# Refining a minibinder against a Rhodobacterales ester cyclase

The target is an ester cyclase from Rhodobacterales, or possibly one domain of it. Its binding site combines two loops, one of them the C-terminal tail, with neighboring helices.

Target sequence: MGEGLLVPYPEALENGIRAMHPTEKIVLQFHESWDLRDPDRGAEVIADDCDFEDIARGEKLVGKEAYKADYHRWREAFPDGLCKVENVIVSEDGQWATVEFRNTGTHTGVLRSSLGDFPPTGRKAEVRYCSVMRVKDGMVVEGRDYYDSATIARQLGLVD

The binder has 65 residues arranged in three helices.

Starting binder sequence: MKFSPDDDDDRRKAAARLMEIRRELRKTKDPEARASAMGDFRAFLKKLRDDGFPELERAAIAGLF

A model of the two together, with the target as the first chain:
């Protein structure tokens, strides 16, 4: 058994497993909304003034509308994009969660960036993410996404 | 031509050059000119890596998204 089980508990199953922490439910609703292609469902758990940052881009995403705009931008570039949650860790006081997930997709749409638009490359991307999120009163009020944008850039052939 | 990462003036020059290259890429629309600007961008990324400026290299790559 030992410390090889980084999460103290396996993914919770409805029958016979401990009840899912409320904070875990909130962050899972946020992440799973990507695969449902339903950004409004994700926005339901985002505070109006949520202070979110995409660390790799240095981009602040404040509130529901910034979240939805960012969703649509990534969805345009990767119409088949998927977000597979692999691990959720909730802090002892229940206010923070980390979510490890894997984003995959094929670059078949325009990628809009601060350096201009990049036409589709047709190449596949797969990148691991870690989100650190704070939940208050059932809403995500701040968070940060960590990932390696250099890996994506190389996968798409934008850099060597 | 090599920038030293331990020299504050060289670090400032490397950052300024990166900003110049990014600006040219941002405003270039003609496909052939844009391919050339992207070539300059890739070449400078290699220089940043070779000269020991990994933070500037990461910042440059970040702008692609």
């Amino acid at each position: 058994m030992g410390e090889g089980l980084l999460v103290p508990y396996p993914e919770a199953l409805e029958n016979g497993i401990r009840a899912m922490h409320p904070t875990e439910k909130i962050v899972l609703q946020f992440h799973e909304s990507w695969d449902l292609r339903d950004p409004d469902r994700g926005a339901e758990v985002i505070a109006d003034d949520c202070d979110f940052e995409d660390i790799a881009r240095g981009e602040k995403l404040v509130g529901k509308e910034a979240y939805k705009a960012d969703y649509h931008r990534w969805r345009e570039a990767f119409p088949d994009g998927l977000c597979k949650v692999e691990n959720v860790i909730v802090s002892e006081d229940g206010q923070w969660a980390t979510v490890e997930f894997r984003n995959t997709g094929t670059h078949t749409g325009v990628l809009r960036s601060s350096l201009g638009d990049f036409p589709p490359t047709g190449r596949k991307a797969e990148v691991r993410y870690c989100s650190v999120m704070r939940v208050k009163d059932g809403m995500v009020v701040e968070g940060r996404d960590y990932y390696d944008s250099a890996t994506i850039a190389r996968q798409l052939g934008l850099v060597d | 031509m090599k920038f030293s990462p331990d020299d504050d003036d060289d670090r400032r020059k490397a950052a300024a050059r990166l900003m110049e290259i990014r600006r040219e890429l941002r405003k270039t629309k003609d496909p052939e000119a844009r391919a050339s600007a992207m070539g300059d961008f890739r070449a400078f990324l290699k220089k940043l890596r070779d000269d020991g400026f990994p933070e500037l290299e990461r910042a440059a790559i970040a702008g692609l998204f």

All structures and effects on binding here come from computational prediction, and none is measured. Each step makes substitutions in the parent sequence, meaning the best binder so far. Residues belong to the binder unless labeled as the target's.

## Step 1: K46R

K46R in helix 2 leaves predicted affinity essentially unchanged. The lysine has no steady target contact, while the arginine forms a salt bridge with target D160. Such pairs can cost as much in lost hydration as they return, which may apply here. The parent sequence keeps K46.

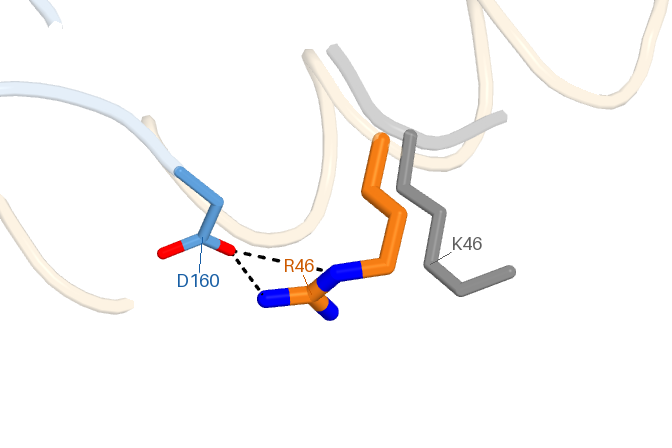
K46R beside target D160, with the old side chain in gray, the new one in orange and the target in blue. These views use one predicted model apiece and draw its polar contacts as dashes; the discussion ignores those that don't recur across predictions.

## Step 2: G63L

G63L in helix 3 is predicted to stabilize the complex. The glycine backbone hydrogen bonds to target S113 and S114. Leucine gives up the first of these, adds a backbone-to-backbone bond with target S114 and rests against target L115. R26 also gains a hydrogen bond to the backbone of target S114.

The benefit plausibly comes from giving this position a side chain, which can cover the target loop and suits a helix better than glycine does. G63L is carried forward.

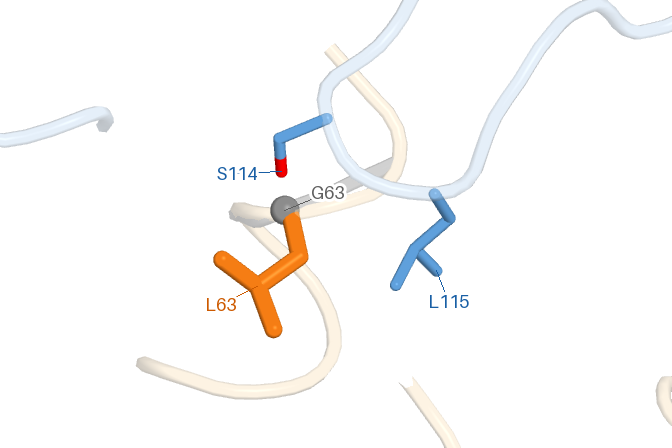
G63L with target S114 and L115.

## Step 3: I61T, L63V, L64H

Together, I61T, L63V and L64H are expected to reduce affinity sharply. In the parent sequence, these helix 3 residues touch target A150, S114, L115, F118 and L158. The variant cannot be placed reliably, so its contacts are unknown. A polar histidine may fit poorly among the nonpolar partners of L64, but its effect is not isolated. All three substitutions are dropped.

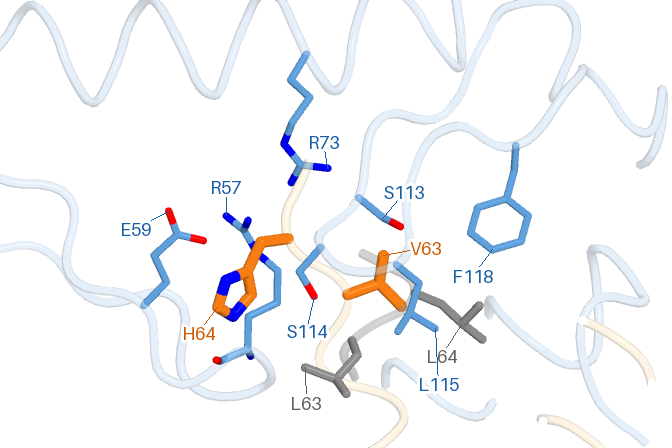
L64H and L63V laid onto the parent sequence's pose, near target S114, L115 and F118.

## Step 4: D8P, M38H, R42K

With D8P, M38H and R42K, predicted affinity increases. Position 8 in helix 1 has no steady target contact before or after. In helix 2, H38 retains methionine's contact with target F118 and also reaches target L158, touching it and hydrogen bonding to its backbone.

R42 bonds to that same backbone, whereas K42 bonds to the backbone of target G157, lies against target V159 and forms a salt bridge with target D160. R34 additionally meets target G116. A fuller grip on the target's tail is a likely explanation, though no single substitution can take the credit. All three enter the parent sequence.

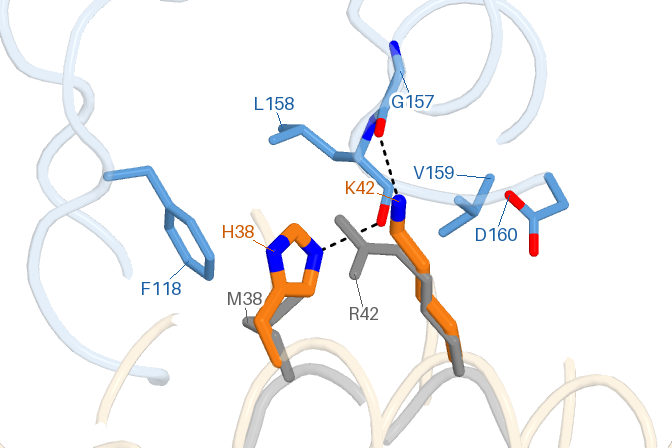
R42K and M38H with target F118 and G157 through D160.

## Step 5: R26K, R34P, K42V

Combining R26K, R34P and K42V is predicted to destabilize the complex severely. The original residues hydrogen bond to the target backbone at S114, L115, D117 and G157, and K42 pairs with target D160. No dependable binding arrangement emerges for the variant. Proline and valine side chains cannot make those bonds, and proline may also distort helix 2. The set is discarded.

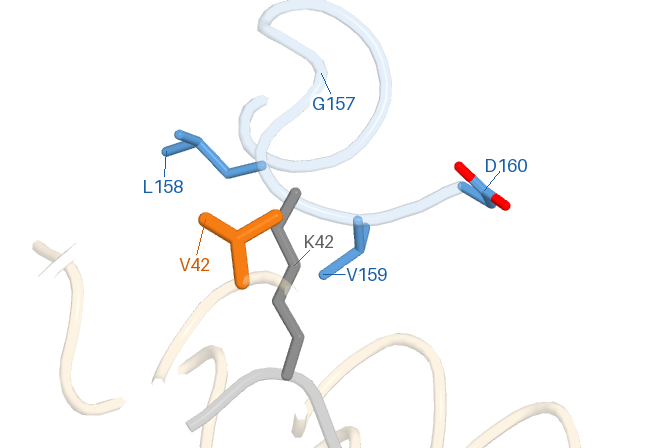
K42V with target G157 through D160.

## Step 6: R22V, R34H, I61W

Predicted affinity decreases steeply with R22V, R34H and I61W. V22 still touches target L115. H34 keeps the bond to the backbone of target L115 and meets target F118, but loses arginine's contacts with target G116 and D117. W61 retains target A150 and adds target V159.

Elsewhere, F65 gains target L158 and R26 stops packing against target S114. Histidine's shorter reach may contribute, although these mixed changes do not clearly explain so large a drop. The parent sequence stands.

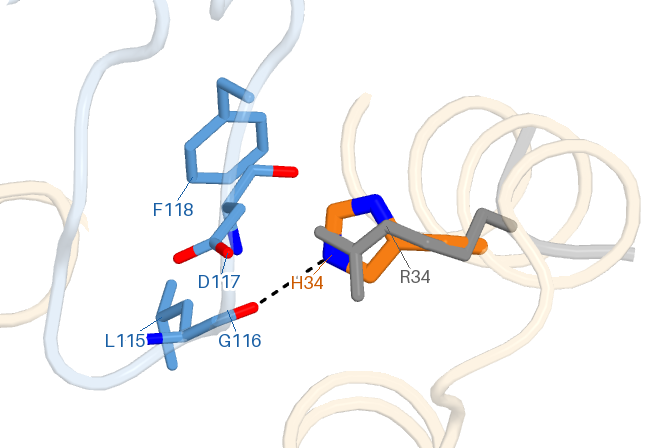
R34H with target L115 through F118.

## Step 7: R34D

R34D alone is expected to reduce affinity greatly. Arginine donates hydrogen bonds to the backbone of target L115 and D117, while the aspartate variant has no trustworthy modelled position. Aspartate is short, cannot donate those bonds and may be repelled by target D117. R34 stays.

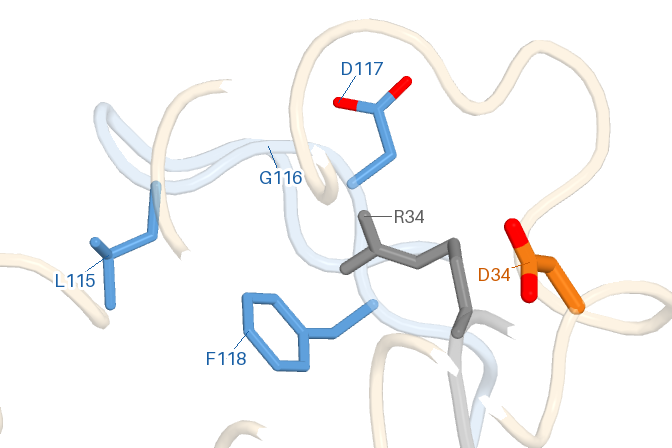
R34D with target L115 through F118.

## Step 8: K42L

K42L is predicted to destabilize the complex. Leucine preserves the contact with target V159 but loses the hydrogen bond to target G157 and the salt bridge with target D160. A new backbone bond between L63 and target L115 does not compensate. This suggests that lysine's charged tip matters, and K42 is retained.

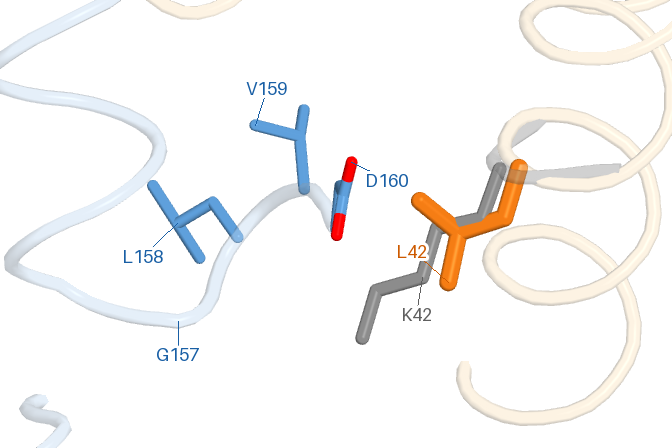
K42L with target G157 through D160.

## Step 9: L25E, I61L, L64V

L25E, I61L and L64V bring a large decrease in predicted affinity. In the parent sequence, L25 in helix 1 and L64 both touch target L115, while I61 meets target A150. The variant's placement is too uncertain to read contacts from. Adding a charge and shortening a side chain around the same target leucine could spoil its nonpolar surroundings. None of the three is kept.

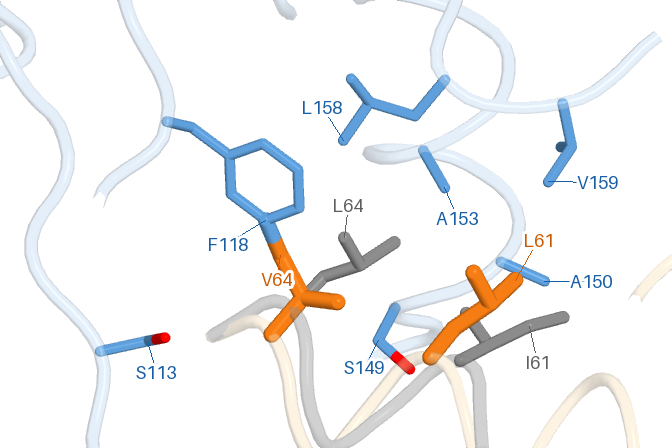
L64V and I61L near target F118, A150 and L158.

## Step 10: R34A, I61D, L64F

The combination of R34A, I61D and L64F is predicted to destabilize the complex strongly, and it yields no reliable pose. Alanine cannot reproduce arginine's bonds to the target loop, aspartate puts a charge where isoleucine meets target A150, and phenylalanine may crowd the space beside target F118. Any of these could contribute, and the parent sequence is unchanged.

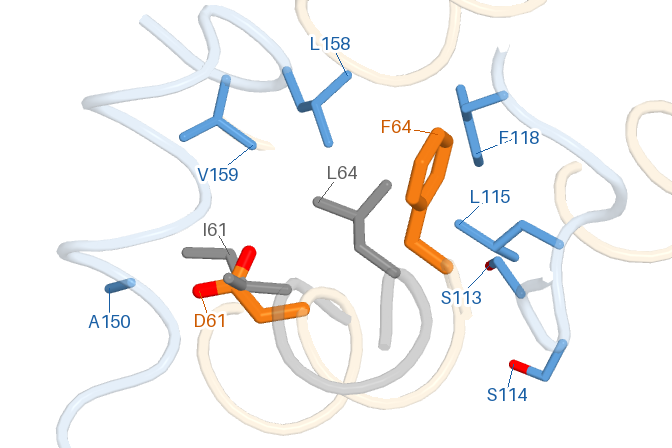
L64F and I61D laid onto the parent sequence's pose, near target L115, F118, A150 and L158.

## Step 11: R26E, L45G, L63Q

With R26E, L45G and L63Q, predicted affinity stays about level. E26 loses target S114 but still touches target L115, and G45 lets go of target V159. Like leucine, Q63 lies against target L115 and bonds through its backbone to target S114.

Meanwhile, L25 gains target F118, I61 gains target S149 and V159, and L64 loses target L158. The three positions appear tolerant, although opposing effects could be cancelling. The variant is not adopted.

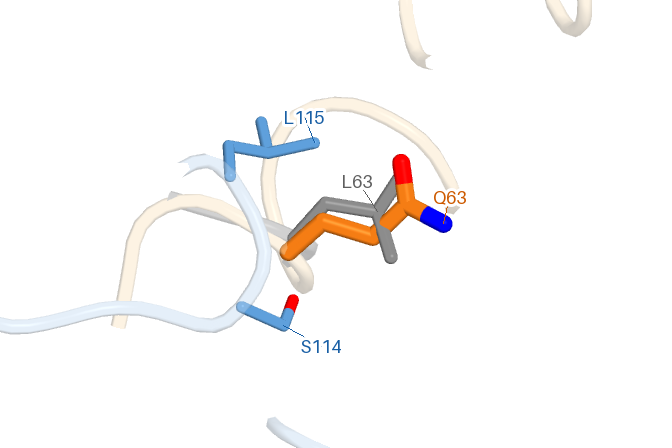
L63Q with target S114 and L115.

## Step 12: I61V, L64K, F65R

I61V, L64K and F65R are expected to reduce affinity drastically. F65, just beyond helix 3, normally nestles among target R57, W74, L111, S149, I152 and A153, with its backbone bonded to target R57 and R73. The variant finds no convincing fit. Positive charges at 64 and 65 probably suit neither the nonpolar surfaces nor the nearby target arginines. The substitutions are set aside.

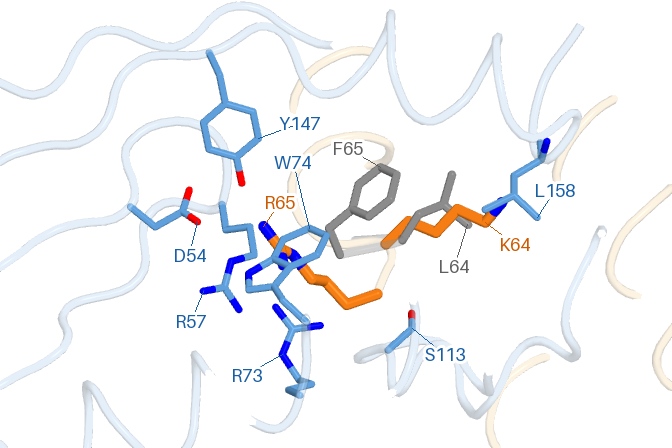
F65R and L64K laid onto the parent sequence's pose, near target R57, R73, W74 and L158.

## Step 13: R26K, H38L, F65Q

After R26K, H38L and F65Q, predicted affinity decreases sharply, and the new contacts cannot be assigned. Leucine lacks histidine's means of bonding to the backbone of target L158. Glutamine offers a polar amide where a ring sits against target W74 and I152. Either loss could matter, and the share due to R26K is unknown. The parent sequence carries on.

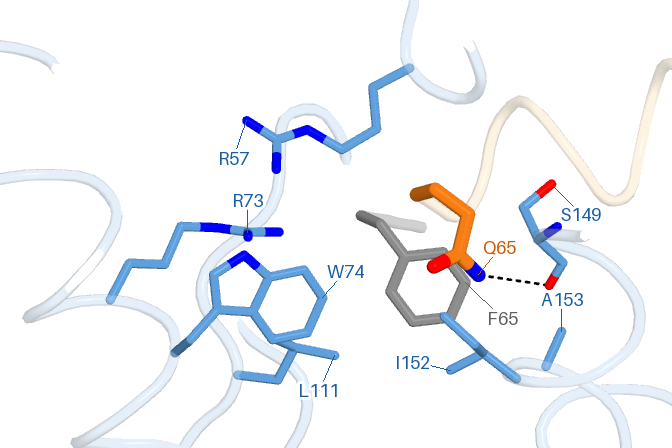
F65Q among target R57, R73, W74, L111 and I152.

## Step 14: H38I, I61W, L64M

H38I, I61W and L64M are predicted to destabilize the complex greatly. The original residues cover target L115, F118, A150 and L158, but the variant has no well-defined pose. All the replacements are hydrophobic, so nonpolar character alone seems insufficient, and shape and hydrogen bonding probably count too. None is carried forward.

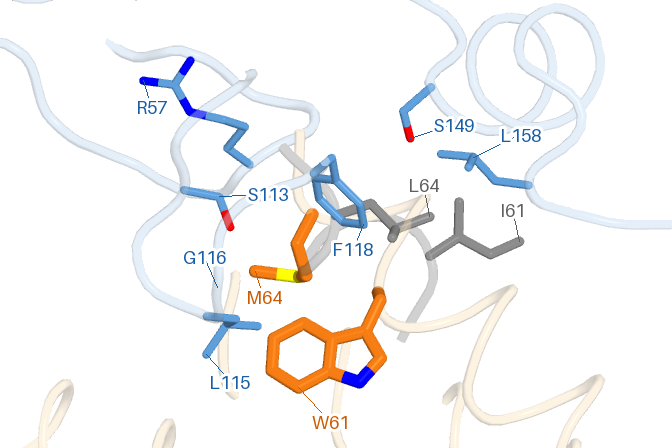
L64M and I61W near target L115, F118, S149 and L158.

## Step 15: R22L, L25M, R34V

R22L, L25M and R34V are expected to reduce affinity. L22 and M25 both keep target L115, with M25 adding target F118, but V34 loses all steady target contact. H38 also disengages from target L158, and R26 no longer packs against target S114.

New contacts from I61 to target S149 and V159, and from F65 to target L158, do not make up the difference. The result is consistent with a need for arginine's hydrogen bonds at 34, and the set is dropped.

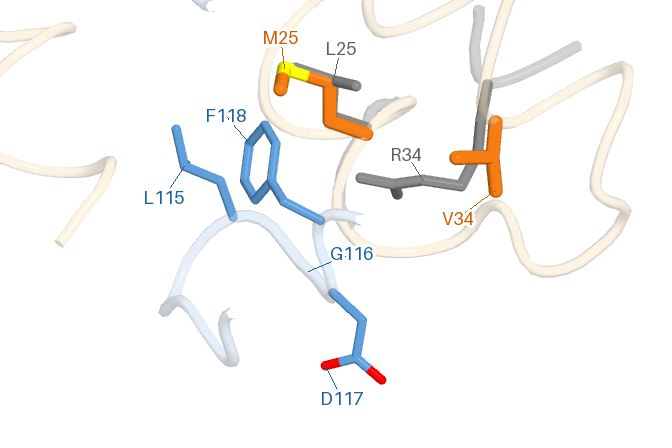
R34V and L25M with target L115 through F118.

## Step 16: H38I

Predicted affinity decreases with H38I alone. Isoleucine still meets target F118 but neither touches nor bonds to target L158. K42 loses target V159 and R26 loses its packing with target S114, while I61 picks up target S149 and V159. Histidine's advantage seems to lie in bridging the two target loops, and H38 remains.

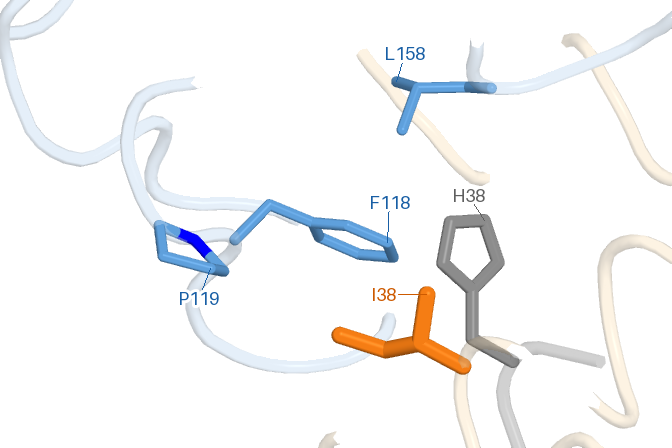
H38I with target F118, P119 and L158.

## Step 17: R26Y, K42Y, L64W

Introducing R26Y, K42Y and L64W is predicted to destabilize the complex severely, with no credible pose to inspect. Tyrosine cannot replace lysine's salt bridge with target D160, and tryptophan may be too large for leucine's place among target L115, F118 and L158. The parent sequence is kept.

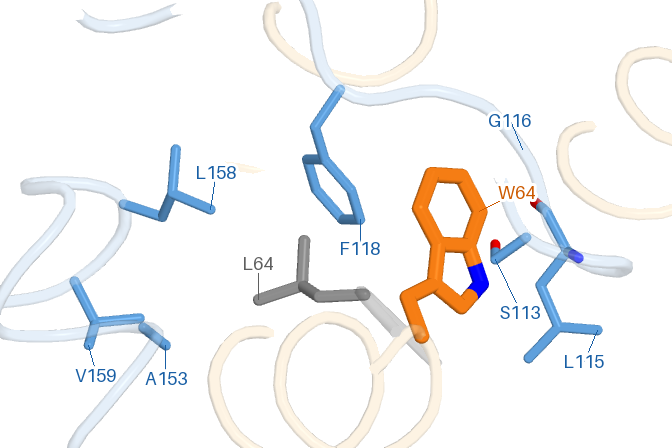
L64W near target L115, F118, A153 and L158.

## Step 18: M19E, E20R, L45V

M19E, E20R and L45V are expected to enhance affinity. Positions 19 and 20 in helix 1 make no steady target contact in either version. V45 in helix 2 touches target V159 as leucine does, and F65 gains target L158. These modest contact changes leave the improvement largely unexplained. All three substitutions are retained.

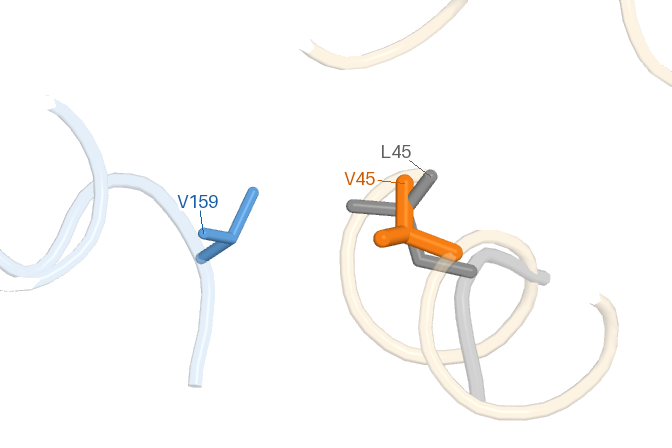
L45V with target V159.

## What the predictions favor

The best design comes from step 18 and carries D8P, M19E, E20R, M38H, R42K, L45V and G63L. Its predicted affinity is far above that of the starting binder, and its interface is modelled with confidence. It also shows a salt bridge between binder E57 and target R154, with the like-charged binder R49 near that same arginine.

Final binder sequence: MKFSPDDPDDRRKAAARLERIRRELRKTKDPEARASAHGDFKAFVKKLRDDGFPELERAAIALLF

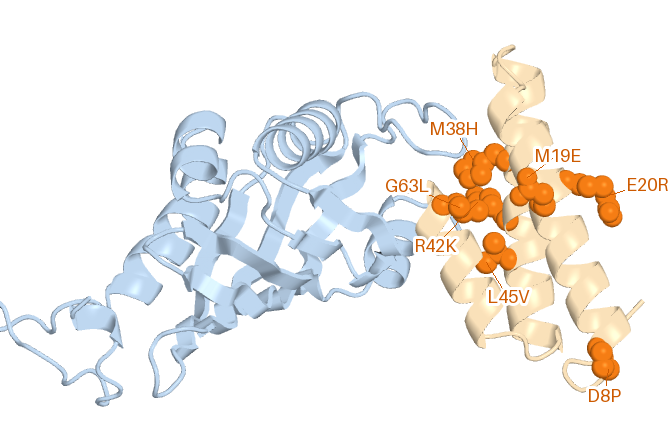
The final complex, with the target in pale blue, the binder in pale orange and side chains that differ from the start as orange spheres.

The predictions favor a binder that surrounds target L115 with nonpolar surface, here including L25, F41, L63 and L64, and hydrogen bonds to the backbone of both target loops. Single substitutions give the clearest support for arginine at 34, histidine at 38, lysine at 42 and leucine over glycine at 63. Combined substitutions suggest keeping leucine at 64 and the phenylalanine ring at 65. Isoleucine is the cautious choice at 61, while positions 26 and 45 look more forgiving.

The changes to avoid are an acidic residue at 34 and purely nonpolar side chains at 38 or 42. With less certainty, the predictions also disfavor resizing L64 or putting polar or charged side chains at 64 and 65.